The target was the DUF6985 domain-containing protein from Shewanella.

Target sequence: MIHIFEQLTFRGFGWRTLMFSELMAAEVQLIVEGSADKPPQDWQRRTLDKFISLQRRLEIPVYRAIHAYYLDTIKERQVVEPIDIEQLKQQLTPTGIIINDLSEDDEEIGLLFECRWDPEHGLGVRLARWQIDEVGGQDICW

Starting minibinder: SLEKRAYSAIERARKLGITGLDDPEALEILEEILSILVYMRDEEAKERVLRDLGKYVSEEALNFVKENPNEYIYERDNQ

Predicted complex (target, then binder):
């Protein structure tokens, strides 16, 4: 079995391939930040491997955090019947996973979604040391 | 941030002196900027980046970046 890092190809400002995520239940773009002359680093590979091993345990906390963000976003709009987590998942389209090239110690993972209630900004979840650090527009993950 | 990364690439474009698309190094820089713009969601930042890039590269190079914004968004779909 070929490790997913061996399938990465450089494009733009990152090394990329498709991967399936059990957490997001979708095939998404894996983006390993870096440069054309600096191949993905071993610590980035270890971060991905750890994410893969932990992602089933992260599913509920991640989607609960997204739902909390949604509820906070709509509270000023007086929505009559806010959607629940299962309906929320239907409004999200997983698109990507980001592994940064800045700091090994933070073990940072960005999760990217298109988002029907905010198509302009999308939705991003930043994990740091396997805790939800922030939920917001996709830009928080870069 | 993506904006900070874009301006780092613009500075490299300025130092290289991009007059056309036949230099592989120039293409790498322009493709980096294009890729960053594909992921940026802040429209005002995108406009600033394009305006500032245009100060330092030829019209041909600027048009390359402006004409290909979607190619990198759909990498998984377009193979």
């Amino acid at each position: 079995m070929i490790h997913i890092f061996e399938q990465l190809t450089f494009r733009g400002f990152g090394w990329r391939t498709l991967m399936f995520s059990e957490l997001m239940a979708a095939e998404v773009q894996l983006i390993v930040e870096g440069s054309a002359d600096k191949p993905p680093q071993d610590w980035q590979r270890r971060t991905l491997d750890k994410f893969i091993s932990l992602q089933r345990r992260l599913e509920i906390p991640v989607y609960r955090a997204i739902h909390a963000y949604y509820l906070d976003t709509i509270k000023e709009r007086q929505v009559v019947e806010p959607i629940d987590i299962e309906q929320l998942k239907q409004q999200l389209t997983p698109t990507g996973i980001i592994i940064n090239d800045l700091s090994e110690d933070d073990e940072e993972i960005g999760l990217l979604f298109e988002c029907r209630w905010d198509p302009e900004h999308g939705l991003g979840v930043r994990l740091a040391r396997w805790q939800i650090d922030e939920v917001g527009g996709q830009d928080i993950c870069w | 941030s993506l904006e900070k990364r874009a301006y780092s690439a613009i500075e490299r474009a300025r130092k290289l002196g991009i007059t056309g698309l036949d230099d592989p190094e120039a293409l790498e820089i322009l493709e980096e900027i294009l890729s960053i713009l594909v992921y940026m969601r802040d429209e005002e930042a995108k406009e600033r980046v394009l305006r500032d890039l245009g100060k330092y590269v030829s019209e041909e190079a600027l048009n390359f970046v402006k004409e290909n914004p979607n190619e990198y968004i759909y990498e998984r779909d377009n193979q």

All structures and binding effects described here were computed, and only experiments could confirm them.

## Candidate 1: p.Arg41Thr

Arg41, in a binder loop, formed a salt bridge with the target's Glu114 and hydrogen bonds to Gln138 and the backbone of Pro119 and Glu120. It also packed against His121, Gln138 and Asp139. The swap to threonine was predicted to impair binding, and no reliable pose emerged. Short and uncharged, threonine probably could not reach these partners.

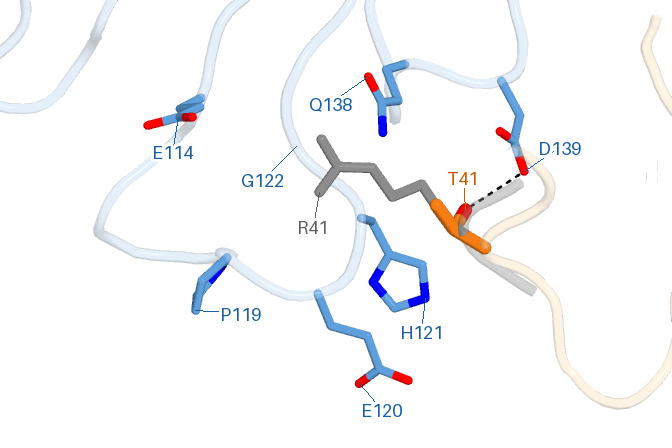
The p.Arg41Thr swap near target Glu114, Glu120 and Gln138, with the old side chain gray, the new one orange and target residues blue. These views use one predicted model apiece and draw its polar contacts as dashes; the discussion ignores those that don't recur across predictions.

## Candidate 2: p.Ile36Pro/p.Glu71Met

Ile36, in the binder's second helix, rested on target Phe13, while Glu71, in the fourth, had no lasting target contact. The pair was predicted to be deleterious, and the binder's placement became uncertain. Proline lacks a backbone amide hydrogen and may have distorted the helix, though neither swap was tested alone.

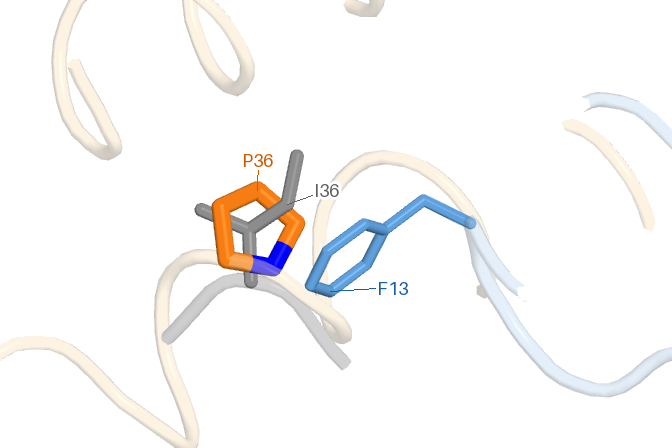
The p.Ile36Pro swap beside target Phe13, overlaid on the template's pose.

## Candidate 3: p.Arg41Gln

Glutamine replaced the binder arginine that linked target Glu114, Glu120 and Gln138. This candidate was predicted to bind worse and could not be docked with confidence. Glutamine can donate hydrogen bonds, but it is shorter and has no charge to pair with Glu114.

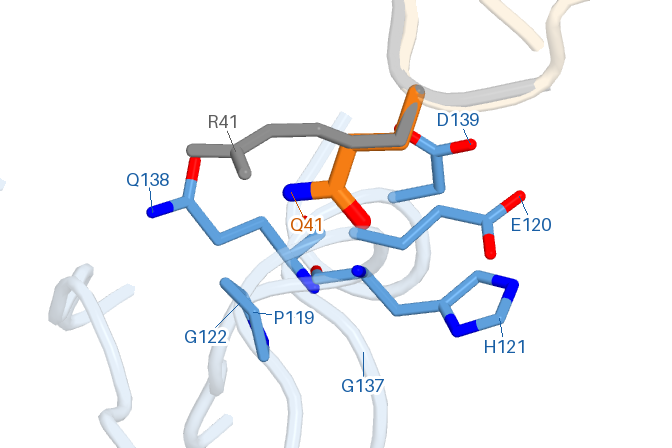
The p.Arg41Gln swap near target Pro119, Glu120 and Gln138, overlaid on the template's pose.

## Candidate 4: p.Glu32Ile

Glu32, in the binder's second helix, only grazed target Gly12 and Phe13. Isoleucine here was predicted to be neutral. It made no persistent contact, suggesting that a hydrophobic group had little to gain at this edge of the interface.

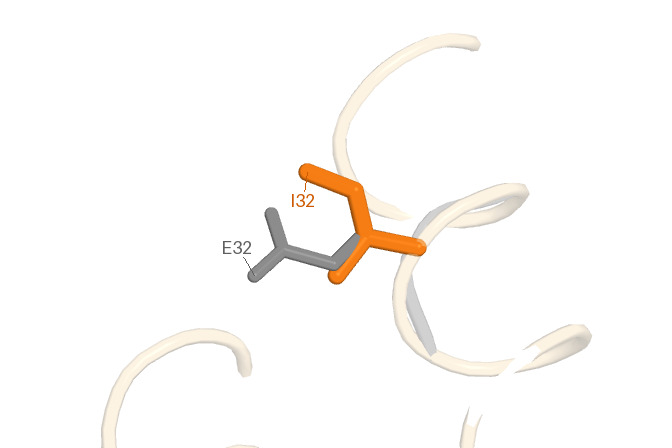
The p.Glu32Ile swap, with the old binder overlaid on the new pose and no target residue near enough to show.

## Candidate 5: p.Arg41Ser

Serine took the place of binder Arg41, which reached the target's Glu114 and the backbone of Pro119 and Glu120. The effect was predicted to be deleterious, with no dependable bound arrangement. A small hydroxyl group presumably could not span the same distance.

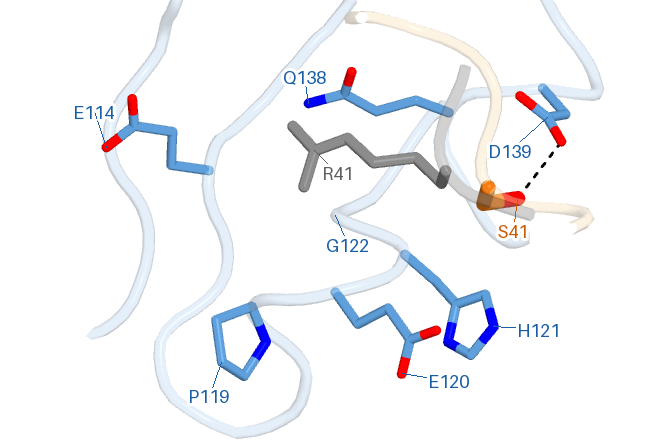
The p.Arg41Ser swap near target Glu114, Pro119 and Glu120.

## Candidate 6: p.Arg41Phe

Besides its polar bonds, binder Arg41 lay against target His121, Gln138 and Asp139. Exchanging it for phenylalanine was predicted to impair binding, and the pose was left unresolved. An aromatic ring offers packing surface but no charge or hydrogen-bond donor, so bulk alone appeared insufficient.

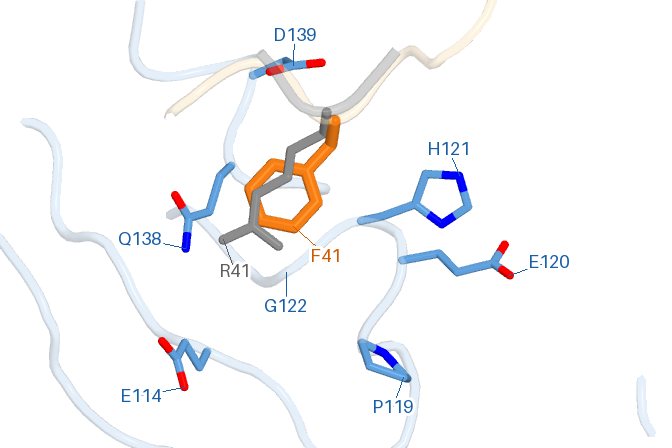
The p.Arg41Phe swap near target His121, Gln138 and Asp139.

## Candidate 7: p.Glu32Asp

This swap shortened binder Glu32, which brushed target Gly12 and Phe13, while keeping its charge. Binding was predicted to stay about the same. Like isoleucine, aspartate found no steady partner, so the position seemed to contribute little.

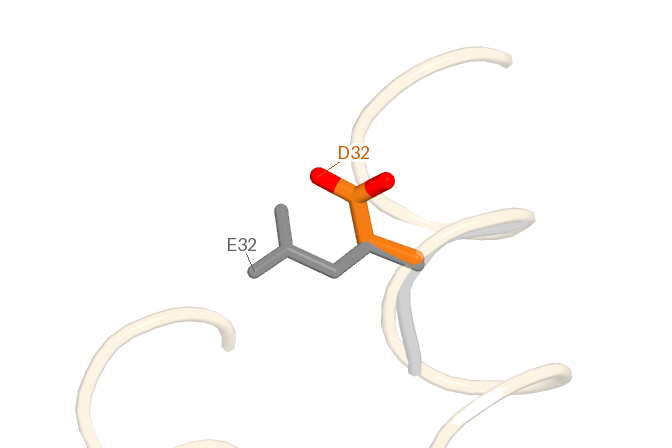
The p.Glu32Asp swap, with the old binder overlaid on the new pose and no target residue within drawing range.

## Candidate 8: p.Arg41Lys

Lysine preserved the positive charge with which binder Arg41 paired with target Glu114. The candidate was predicted to bind worse, and its position on the target was uncertain. Charge alone was apparently not enough. Arginine's flat guanidinium group can donate hydrogen bonds across a broad edge, a geometry that lysine's amine cannot copy.

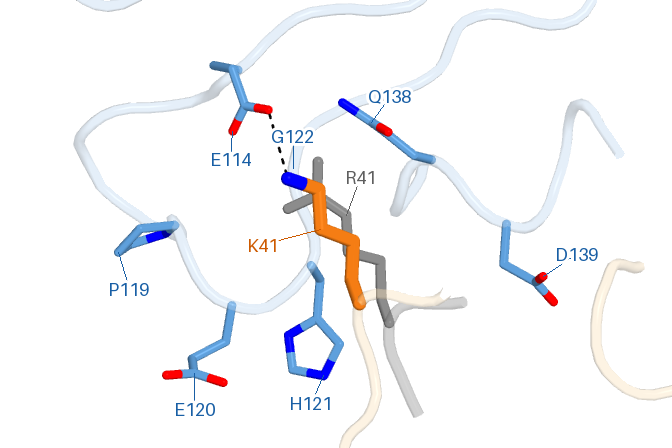
The p.Arg41Lys swap near target Glu114, Glu120 and Gln138.

## Candidate 9: p.Leu2His/p.Glu71Phe

Leu2, in the binder's first helix, packed against target Phe13 and Trp142, whereas binder Glu71 had no regular partner on the target. Together the swaps were predicted to be deleterious, and no trustworthy pose was found. Polar histidine may have suited the aromatic patch poorly, but the phenylalanine could also have been responsible.

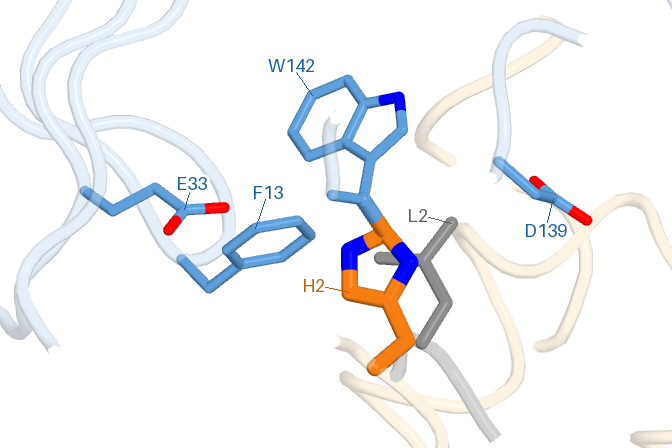
The p.Leu2His swap near target Phe13, Glu33, Asp139 and Trp142.

## Candidate 10: p.Leu2Ala

Alanine trimmed back the binder leucine that touched target Phe13 and Trp142. This was predicted to be neutral. The packing disappeared, but the backbone of Ala2 formed a hydrogen bond with that of target Asp139. That bond may have offset the loss, or the leucine may have contributed only modestly.

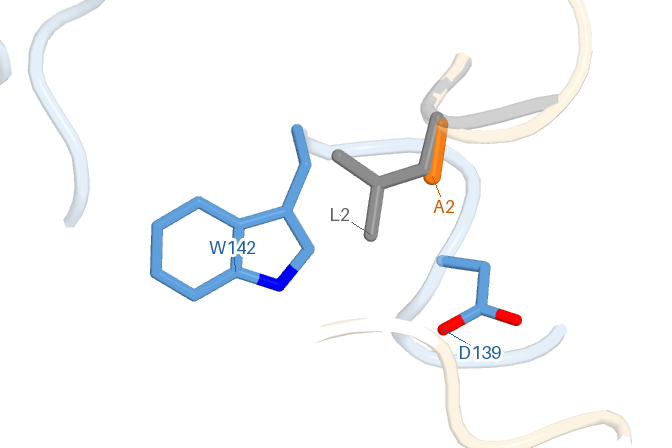
The p.Leu2Ala swap near target Asp139 and Trp142, with the old binder overlaid on the new pose.

## Candidate 11: p.Arg76Glu

Arg76, in the binder's fourth helix, made only glancing contact with target Gln29 and Thr95. Reversing its charge was predicted to leave binding essentially unchanged. Glu76 still skimmed Gln29, and the position was probably too peripheral for its charge to matter.

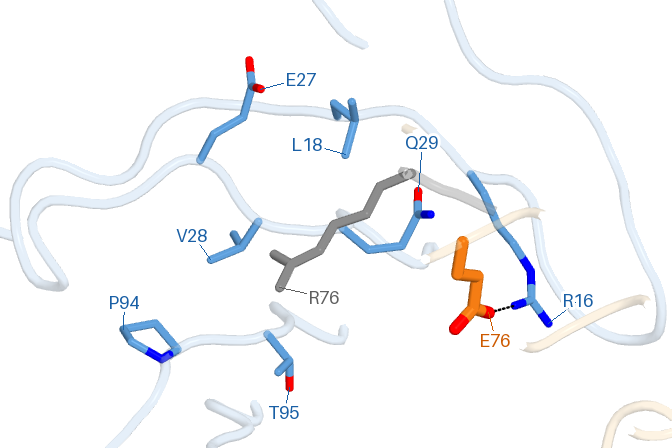
The p.Arg76Glu swap near target Gln29 and Thr95.

## Candidate 12: p.Ser35Asp

Ser35, in the binder's second helix, sat against target Gly12 and Phe13 and hydrogen-bonded to Arg16. Aspartate was predicted to improve binding greatly, and this candidate became the template.

Asp35 kept the packing and formed salt bridges with target Arg11 and Arg16, while binder Arg5 gained packing against target Glu33. The likely reason for the gain was that a compact carboxylate complemented the neighboring positive charges far better than a neutral hydroxyl.

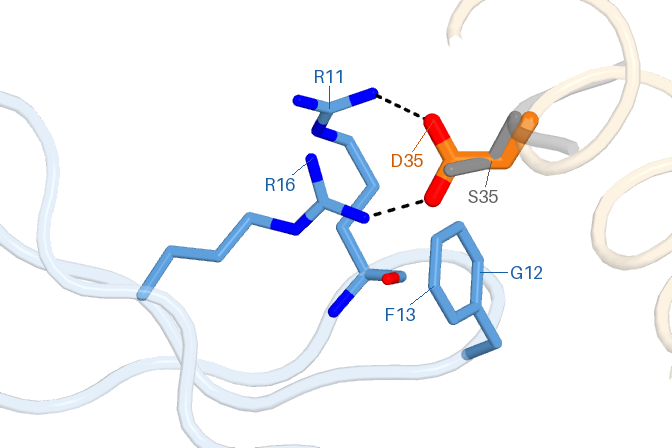
The p.Ser35Asp swap among target Arg11, Gly12, Phe13 and Arg16.

## Candidate 13: p.Leu34Ala/p.Pro69Met

Neither Leu34, in the binder's second helix, nor Pro69, in its fourth, touched the target consistently. The combination was predicted to be beneficial and was carried forward with Asp35 as the new template.

The new residues also stayed clear of the target, but binder Tyr72 regained the packing on target Arg11 seen in the starting design. A subtle adjustment of the binder's helices might explain this, although neither swap could be credited individually.

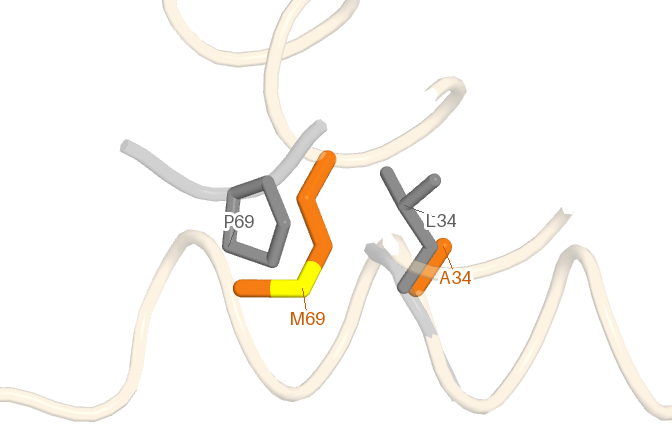
The p.Leu34Ala/p.Pro69Met swaps, with no target residue close enough to draw.

## Candidate 14: p.Leu2Gln

In the updated template, binder Leu2 still lay on target Phe13 and Trp142. Glutamine was predicted to impair binding.

Gln2 kept contact with Trp142 alone. Binder Asp35 gained a hydrogen bond to the target's Phe13 backbone, but binder Arg5 stopped packing on Glu33, and hydrogen bonds from binder Tyr39 and the Asp42 backbone to target Arg16 and Asp139, respectively, were lost. Since alanine had been tolerated in the starting design, a polar amide beside the aromatic rings may have mattered more than the missing leucine.

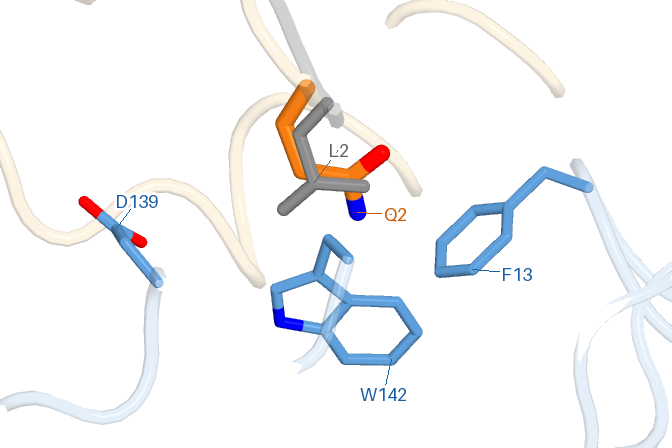
The p.Leu2Gln swap near target Phe13, Asp139 and Trp142.

## Candidate 15: p.Arg5Asn

Arg5, in the binder's first helix, packed on target Glu33 and formed salt bridges with Glu33 and Asp101. With asparagine, the design was predicted to bind worse.

Asn5 held no stable target contact, probably lacking both the length and the charge for these acidic residues. The binder's Asp42 backbone also lost its bond to target Asp139, although Asp35 again picked up one to the target's Phe13 backbone.

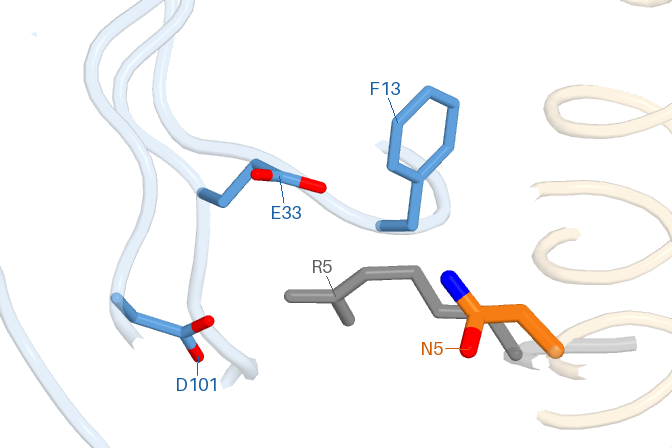
The p.Arg5Asn swap near target Phe13, Glu33 and Asp101.

## Candidate 16: p.Leu2Tyr/p.Arg41Tyr

Tyrosines replaced binder Leu2, on target Phe13 and Trp142, and binder Arg41, whose network in this template included a backbone hydrogen bond to target Asp139. The pair was predicted to be strongly deleterious, and modelling gave no convincing pose. Losing Arg41 was a plausible cause given the earlier swaps there, but the share due to Tyr2 remained unknown.

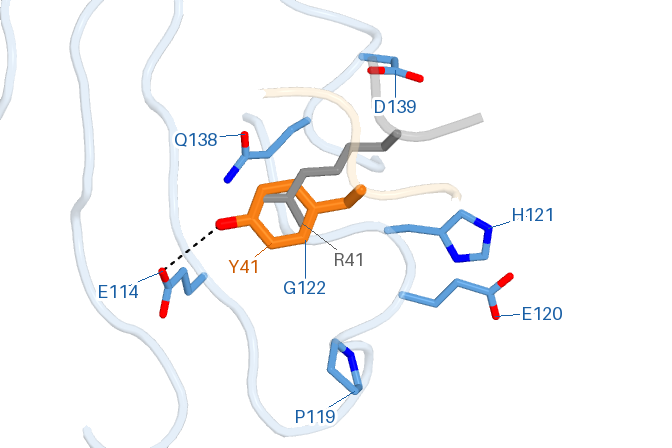
The p.Arg41Tyr swap near target Glu114, Glu120, Gln138 and Asp139.

## Candidate 17: p.Asp35Ser

This swap returned serine to binder position 35, where aspartate bridged target Arg11 and Arg16 and packed on Gly12 and Phe13. The candidate was predicted to bind far worse. Ser35 retained only the Phe13 contact, supporting the inference that the salt bridges underlay the earlier gain.

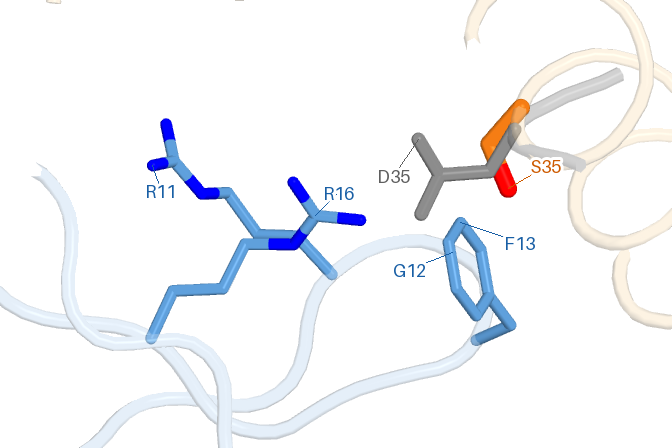
The p.Asp35Ser swap among target Arg11, Gly12, Phe13 and Arg16.

## Candidate 18: p.Glu71Gln

Glutamine removed the charge of Glu71, which sat in the binder's fourth helix without a steady target contact. The swap was predicted to improve binding and was kept in the template.

Gln71 did not engage the target either. Binder Asp35 gained a hydrogen bond to the target's Phe13 backbone, but that bond had also appeared in candidates predicted to bind worse, so the contacts did not clearly explain the benefit.

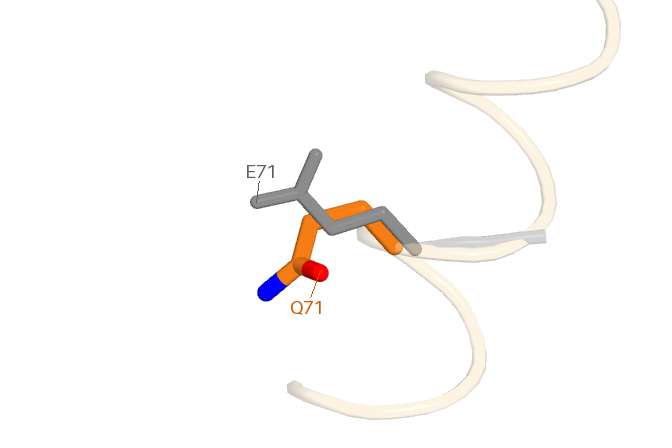
The p.Glu71Gln swap, with no target residue near enough to appear.

## What the predictions favored

The best design was candidate 18, carrying p.Leu34Ala/p.Ser35Asp/p.Pro69Met/p.Glu71Gln. It was predicted to bind far better than the starting design, with a confidently modelled interface.

Final sequence: SLEKRAYSAIERARKLGITGLDDPEALEILEEIADILVYMRDEEAKERVLRDLGKYVSEEALNFVKENMNQYIYERDNQ

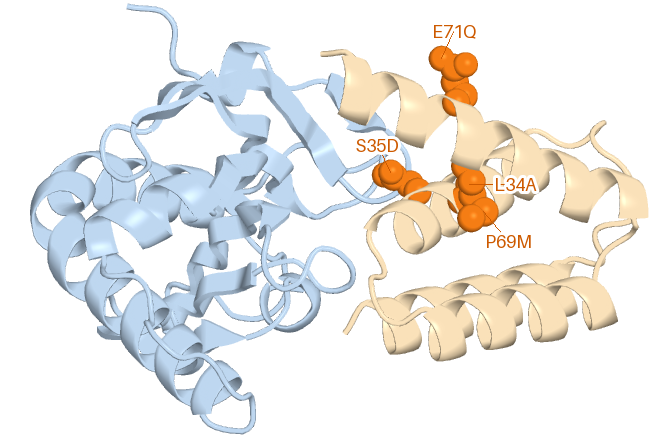
The final complex, with the target pale blue, the binder pale orange and side chains that differ from the start as orange spheres.

The predictions favored well-placed complementary charges around an aromatic patch. Binder position 35 called for aspartate to pair with target Arg11 and Arg16. Position 41 needed arginine for target Glu114, Gln138 and the Pro119 and Glu120 backbone, and even lysine was no substitute. At position 5, arginine suited target Glu33 and Asp101 better than asparagine did.

Binder Leu2, Ile36 and Tyr39 covered target Phe13, with Leu2 and Tyr39 also meeting Trp142. Position 2 accepted nonpolar leucine or alanine. Binder Tyr72 packed on target Arg11 and Glu75 formed a salt bridge with it, though these two positions and Tyr39 were never varied. Binder positions 32 and 76 tolerated the swaps tried, while Ala34 with Met69, and Gln71, appeared to help indirectly.

The changes to avoid, by these predictions, were replacing Arg41, removing the charge at position 5 or 35, putting glutamine at position 2 and, more tentatively, placing proline in the helix that faced target Phe13.